The target was cytochrome C from Flavobacteriales.

Target sequence: MKFISIAFFLISCQNSDLSTTKKFIPNMYEESEMALFMRCIYEENSKMKKGIITGTPPNRFPSYFLNIFNSKLTNDKPYSENLITYSKVYIDNVRTLFDTVSPISLKTRYNNSINTCIACHTSECAGPIPSIKKLLIK

Starting nanobody, numbered sequentially along the chain: QVQLQESGGGLVQPGGSLRLSCAASGDVSDISFIGWYRQSPGKQRELVATILLIPPLKHVYSVKGRFTISRENAKNAWYLQMNSLKPEDTGVYYCHALSSDGTQSWGQGTQVTVSS

Modelled complex:
Amino acid sequence: MKFISIAFFLISCQNSDLSTTKKFIPNMYEESEMALFMRCIYEENSKMKKGIITGTPPNRFPSYFLNIFNSKLTNDKPYSENLITYSKVYIDNVRTLFDTVSPISLKTRYNNSINTCIACHTSECAGPIPSIKKLLIK
Amino acid sequence: QVQLQESGGGLVQPGGSLRLSCAASGDVSDISFIGWYRQSPGKQRELVATILLIPPLKHVYSVKGRFTISRENAKNAWYLQMNSLKPEDTGVYYCHALSSDGTQSWGQGTQVTVSS
């Protein structure tokens, strides 16, 4: 949706338009599907953090998170073994957030999922790590 | 914070085995992940295996089926068992710890050389 795409960086994270405009003046670089996806899950995790702190935690697994396994990287690069492995760890951790009988606090389980992001970014793209750390609950 | 020291590297024949050890000290109760990474000359550091230390997940995640990460009970030490070694496994192996507050710690690395 191109007009929702004027607020593109604020777009719905359900079905992002993965067709990016090629290199015209205001957008001289092409963001990958994975980069757009990462911004979407950052926003969702920010909402989860807020909900956990205020006592209204999310109650459903956000199924679009599974797009971590099929979002295209910059220049359509193949997934590294690091990315595949930590993506599995991440999804496993996120599913535990919706376990209503866990003896482990929701804060701890949430922070484990965020630390999975940091672990993966250690080898893939370290630049976002300072921003990812802001998602941790102190 | 957390300090890590690797040991157990060395020269080994193809098809052989090595067991690397990572000893942790300092604020070890805060560790969420222990991971083993390797770096071959001219290449980026890559994950070999990781273990999530904080329940509810009790998963070992290994990139290669020949490599197994485990924890020594009652100690702050972790092992990487490497079997059926190949020349492509040559590199510096690093232990990595990720603490619950997002702080990372790296060991100095141990050299593994698999001669063909």
């Amino acid at each position: 949706m191109k007009f929702i795409s004027i607020a593109f960086f604020l777009i719905s994270c359900q079905n992002s338009d993965l067709s990016t405009t090629k290199k015209f003046i205001p957008n001289m670089y092409e963001e990958s599907e994975m980069a757009l996806f990462m911004r979407c899950i950052y926003e969702e995790n920010s909402k989860m953090k807020k909900g956990i702190i205020t006592g209204t935690p999310p109650n459903r697994f956000p199924s679009y998170f599974l797009n971590i396994f099929n979002s295209k990287l910059t220049n359509d690069k193949p997934y590294s073994e690091n990315l595949i492995t930590y993506s599995k760890v991440y999804i496993d951790n996120v599913r535990t957030l919706f376990d209503t009988v866990s003896p482990i606090s929701l804060k701890t389980r949430y922070n484990n999922s965020i630390n999975t992001c940091i672990a993966c970014h250690t080898s893939e793209c370290a630049g976002p790590i300072p921003s990812i750390k802001k998602l941790l609950i102190k | 914070q957390v300090q890590l020291q690797e040991s157990g590297g060395g020269l080994v024949q193809p098809g052989g085995s090595l067991r690397l050890s990572c000893a942790a000290s300092g604020d070890v109760s805060d560790i969420s992940f222990i991971g083993w990474y390797r770096q071959s000359p001219g290449k980026q550091r890559e994950l070999v295996a990781t273990i999530l230390l904080i329940p509810p997940l009790k998963h070992v995640y290994s990139v290669k089926g020949r490599f197994t990460i485990s924890r020594e009970n009652a100690k702050n030490a972790w092992y990487l068992q490497m079997n059926s070694l190949k020349p492509e496994d040559t590199g510096v192996y690093y232990c990595h710890a990720l603490s619950s507050d997002g702080t990372q710690s790296w060991g100095q690395g141990t050299q593994v050389t698999v001669s063909s």

All structures and binding effects here were computed rather than measured, so read each as a prediction.

## Variant 1: positions 32 and 54

Modelled with the target, the variant with S to R at position 32 and I to V at position 54 seemed a far weaker binder than the start. In CDR1, S32 had grazed target N112 and N115, while I54 in CDR2 had packed against N112. No reliable pose emerged, and either mutation could have been responsible.

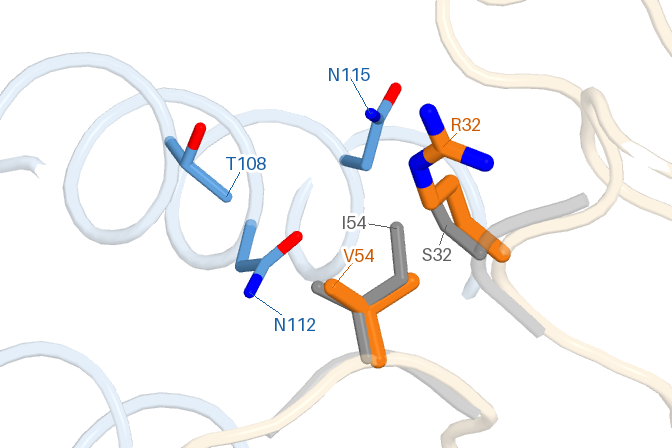
Positions 32 (S to R) and 54 (I to V) near target N112 and N115, with old side chains gray, new ones orange and target residues blue. These views use one predicted model apiece and draw its polar contacts as dashes; some don't hold up in repeat predictions, and the text doesn't count them.

## Variant 2: position 33

With F to Y at position 33, the nanobody was predicted to bind more loosely. This CDR1 phenylalanine had rested on target V89, N115 and T116. Tyrosine met Y86, T116 and A119 and hydrogen-bonded to T116, while binder L47 lost target T85. The new bond may not have repaid the cost of burying a hydroxyl.

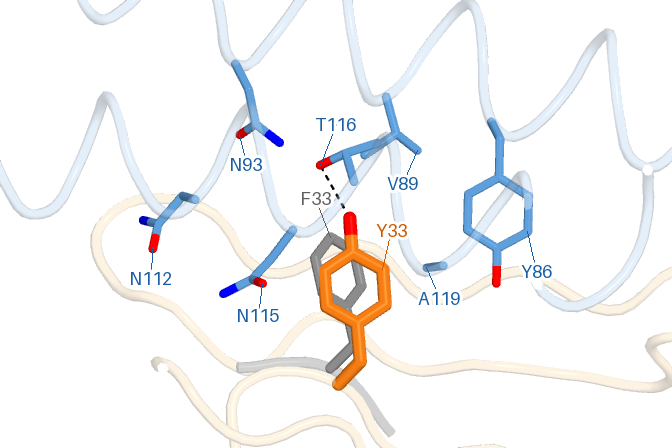
F to Y at position 33, with target Y86, V89, T116 and A119.

## Variant 3: position 102

With G to Y at position 102, the modelled binder held the target far less tightly. This CDR3 glycine had skimmed target N115, I118, K133 and L136. Tyrosine left the complex without a dependable pose, perhaps for lack of room for a ring.

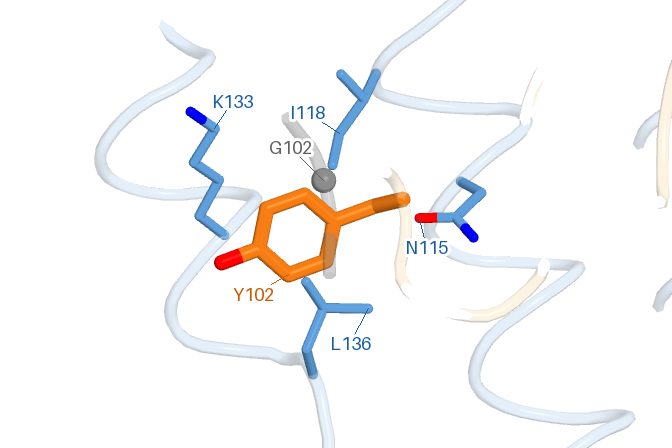
G to Y at position 102, with target N115, I118, K133 and L136.

## Variant 4: position 33

Changing F to K at position 33 sharply reduced predicted binding. No convincing pose remained. The surface that phenylalanine had covered, target V89, N115 and T116, is uncharged and probably offered lysine's charge little compensation for leaving water.

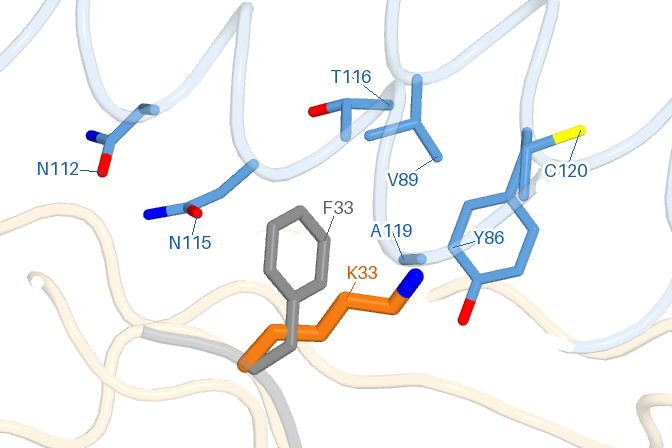
F to K at position 33, laid onto the earlier pose near target V89, N115 and T116.

## Variant 5: positions 33 and 50

Against the running best, F to N at position 33 and T to F at position 50 greatly lowered computed affinity. The pair removed the ring lying on target V89, N115 and T116 and added bulk in CDR2, where T50 had brushed target Y86. The pose became uncertain, and the two effects could not be separated.

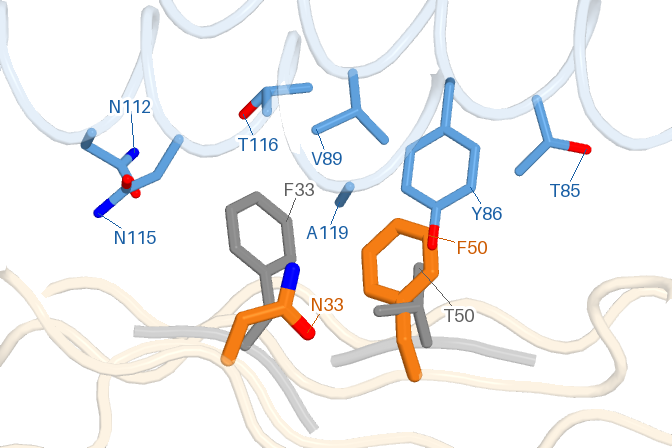
Positions 33 (F to N) and 50 (T to F), with target Y86, V89 and T116.

## Variant 6: position 56

Next came P to G at position 56, which enhanced modelled binding and became the running best. Proline had packed against target T96 and R109, whereas glycine only grazed I104. However, framework L47 gained a backbone hydrogen bond to target N82. A more flexible CDR2 may have let the nanobody settle better.

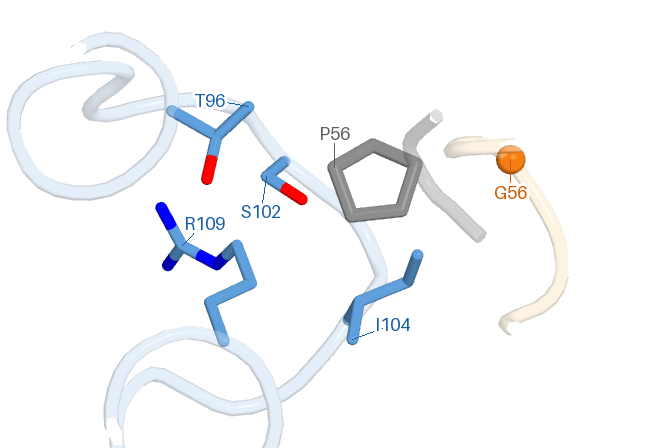
P to G at position 56, with target T96, I104 and R109.

## Variant 7: positions 54 and 100

The variant with I to L at position 54 and S to W at position 100 was a weaker binder in the model. Leucine still packed against target I104 and N112. Tryptophan, in CDR3, kept serine's backbone hydrogen bond to target N115 but added no packing. Binder S32 gained a hydrogen bond to N115, while binder L57 lost target T96.

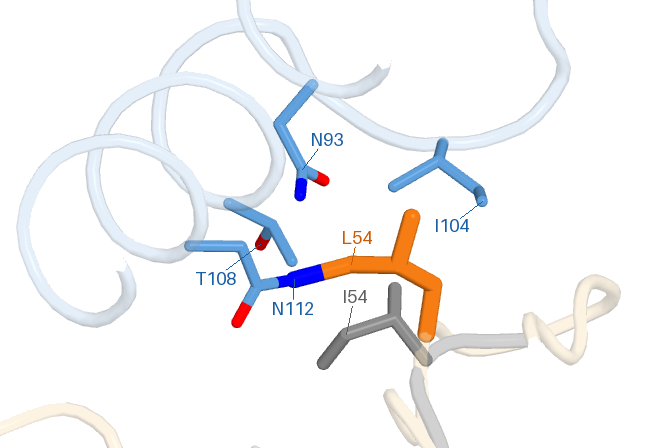
I to L at position 54, with target I104, T108 and N112.

## Variant 8: position 54

With only I to L at position 54, the nanobody was expected to bind about as before, and the running best stood. Both hydrophobic side chains covered target I104 and N112. The previous loss therefore seemed to involve the tryptophan, alone or in combination with leucine.

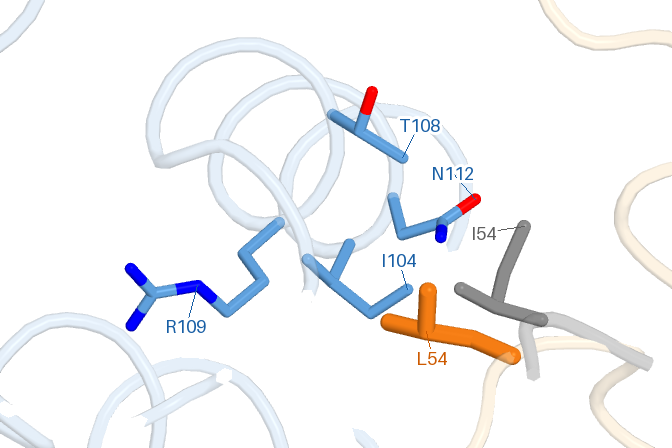
I to L at position 54, with target I104, R109 and N112.

## Variant 9: positions 32 and 100

With S to N at position 32 and S to W at position 100, the binder was predicted to hold the target far more tightly, and both mutations were carried forward. Where S32 had made only glancing contact, the longer asparagine hydrogen-bonded to target N112 and N115. Tryptophan gave up the backbone bond to N115 and this time spread over target T108, N111 and N112, suggesting that its value depended on its neighbours.

Elsewhere, binder F33 gained target A119, binder L52 reached target V89, and binder K64 formed a salt bridge with target E81. Binder L47 lost its bond to target N82.

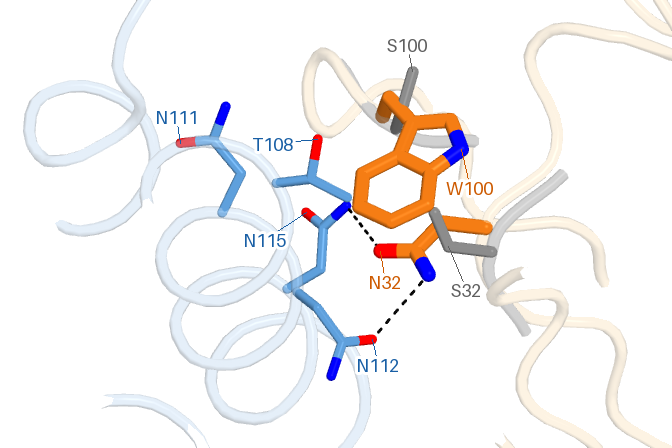
Positions 32 (S to N) and 100 (S to W), with target T108, N111, N112 and N115.

## Variant 10: positions 102 and 104

Combining G to I at position 102 with Q to Y at position 104 severely reduced predicted binding, leaving no trustworthy pose. Isoleucine may have crowded target I118 and K133, and tyrosine replaced a CDR3 glutamine that had packed against and hydrogen-bonded to target T122. Either could have mattered.

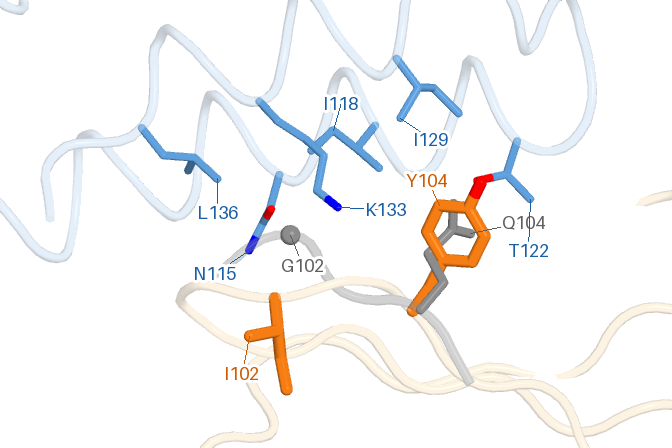
Positions 102 (G to I) and 104 (Q to Y), laid onto the earlier pose near target I118, T122 and K133.

## Variant 11: position 100

Changing W to H at position 100 lowered computed affinity far below the running best. Histidine recovered the backbone bond to target N115 but lost the packing on T108, N111 and N112, probably because its ring was too small. The contacts recently gained by binder F33, L52 and K64 vanished too.

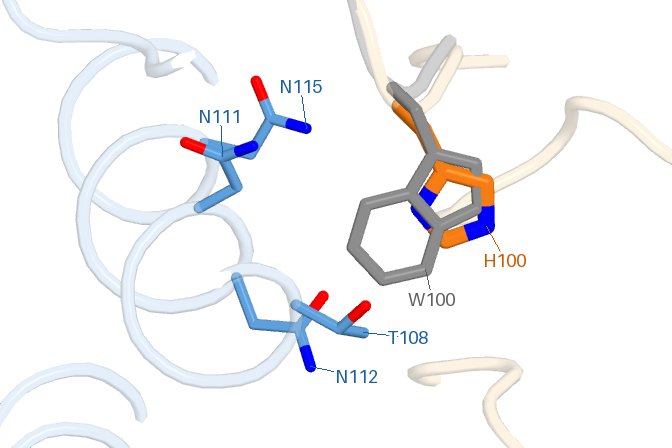
W to H at position 100, with target T108, N111, N112 and N115.

## Variant 12: positions 33 and 98

Modelled together, F to H at position 33 and L to R at position 98 badly impaired binding. F33 had covered target N115, T116 and A119, and L98 in CDR3 had covered N115, I118 and A119. No clear pose survived, plausibly because two hydrophobic contacts on one helix turned polar or charged at once.

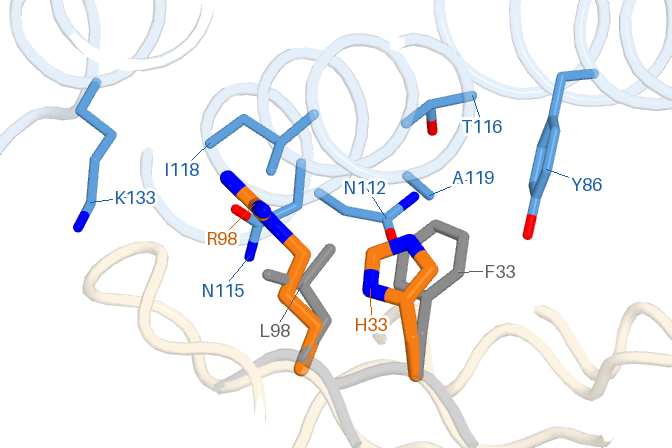
Positions 33 (F to H) and 98 (L to R), laid onto the earlier pose near target N115, I118 and A119.

## Variant 13: positions 99 and 102

In the model, the variant with S to G at position 99 and G to S at position 102 seemed no different as a binder, and it was not kept. Position 99 retained its backbone bond to target N115, which needs no side chain, and binder W100 added another. The small S102 fitted against target K133.

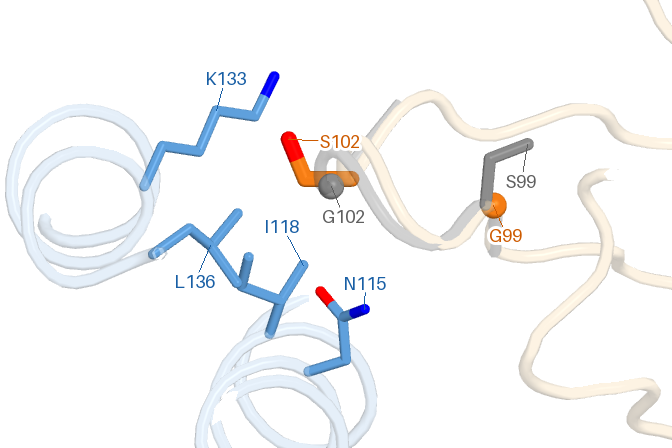
Positions 99 (S to G) and 102 (G to S), with target N115, I118 and K133.

## Variant 14: position 33

Once F became T at position 33, predicted binding was much looser. Threonine made no lasting contact with the target, apparently being too short to reach N115, T116 and A119 as phenylalanine had.

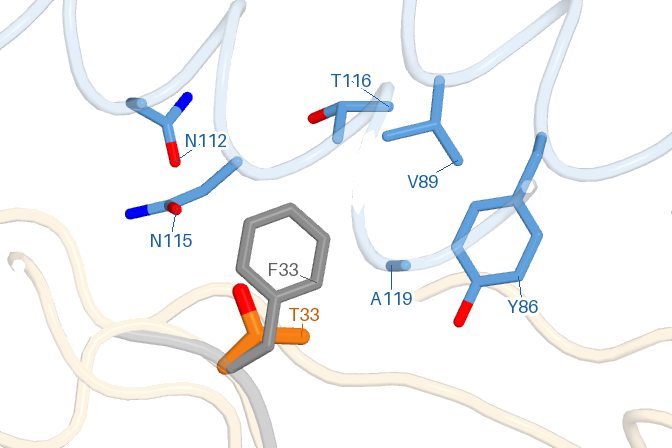
F to T at position 33, with target N115, T116 and A119.

## Variant 15: positions 30 and 99

With D to S at position 30 and S to L at position 99, the modelled binder held the target more tightly and became the running best. Position 30 in CDR1 had no stable target contact before or after, and position 99 simply kept its backbone bond to target N115. The contacts did not explain the gain.

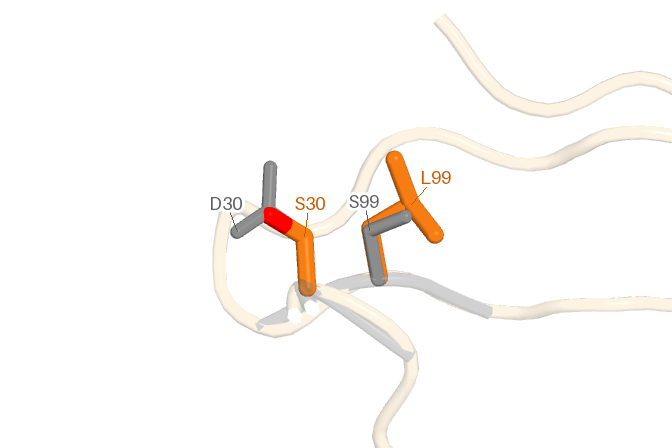
Positions 30 (D to S) and 99 (S to L), with no target residue close enough to draw.

## Variant 16: positions 33 and 98

Pairing F to M at position 33 with L to I at position 98 did essentially nothing to predicted binding, so neither was kept. Of phenylalanine's target partners, Y86, N115, T116 and A119, methionine retained only N115. Isoleucine preserved all of leucine's contacts, while binder V63 and Q104 gained target T85 and I118, respectively. Staying hydrophobic, with these additions, may have been enough.

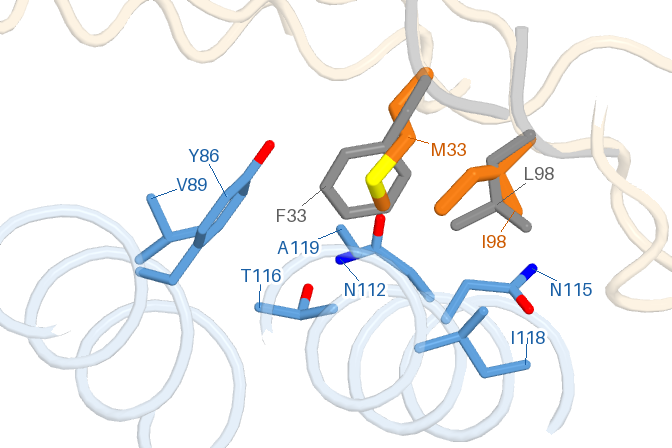
Positions 33 (F to M) and 98 (L to I), with target Y86, N115, I118 and A119.

## Variant 17: positions 100 and 104

Relative to the running best, W to Q at position 100 and Q to D at position 104 lowered computed affinity. Q100 traded the packing on target T108, N111 and N112 for a backbone bond to N115. The shorter D104 lost the hydrogen bond to target T122 and hardly reached it. Binder N32, F33 and L52 shifted their packing, apparently without making up the loss.

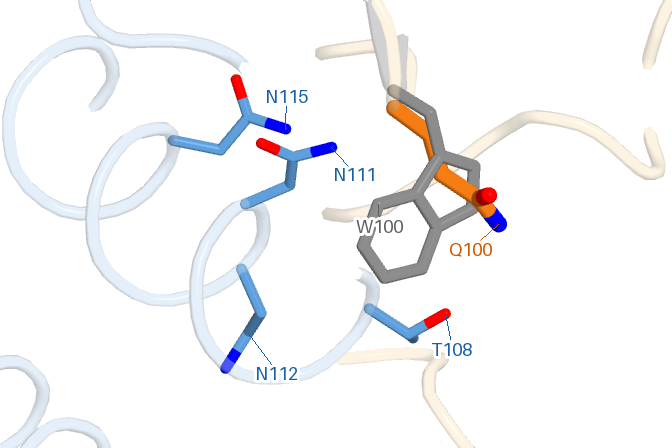
W to Q at position 100, with target T108, N111, N112 and N115.

## Variant 18: position 100

Here the mutation was W to R at position 100, and it greatly impaired modelled binding. Arginine made only the backbone bond to target N115, so length seemed no substitute for a broad ring. Binder F33 exchanged target A119 for V89, and binder L52 and I54 lost target V89 and N112, respectively.

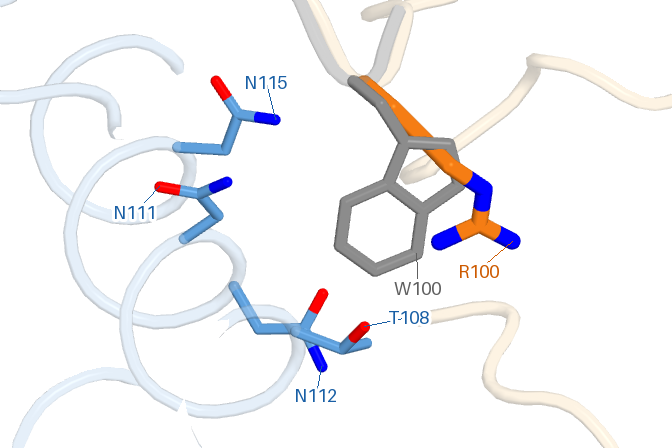
W to R at position 100, with target T108, N111, N112 and N115.

## What the target wants

The best design was variant 15, carrying S30, N32, G56, L99 and W100. It was predicted to bind far better than the start, with a confidently modelled interface.

Final sequence: QVQLQESGGGLVQPGGSLRLSCAASGDVSSINFIGWYRQSPGKQRELVATILLIPGLKHVYSVKGRFTISRENAKNAWYLQMNSLKPEDTGVYYCHALLWDGTQSWGQGTQVTVSS

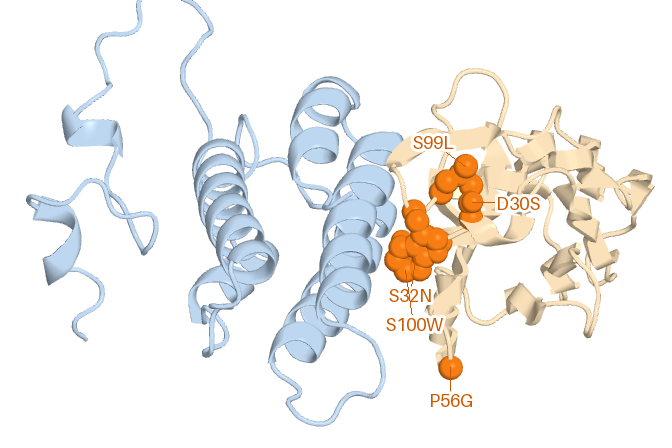
The final complex, with the target pale blue, the binder pale orange and side chains that differ from the start as orange spheres.

The predictions favored covering the target helix from T108 to T122. That meant tryptophan at binder position 100, together with asparagine at 32 hydrogen-bonding to target N112 and N115. They also favored sizeable hydrophobic side chains at 33 (phenylalanine, or methionine when paired with I98) and at 54 and 98 (leucine or isoleucine). Glycine was preferred to proline at 56, position 99 bonded through its backbone, and Q104 held target T122.

Binder Y37, L47, L52, Y61 and V63 covered the target helix from E81 to D92, and binder W106 rested on target T122, though none was varied.

The predictions argued against short, polar or charged residues at 33, bulk at 102, and replacing W100 once N32 was in place.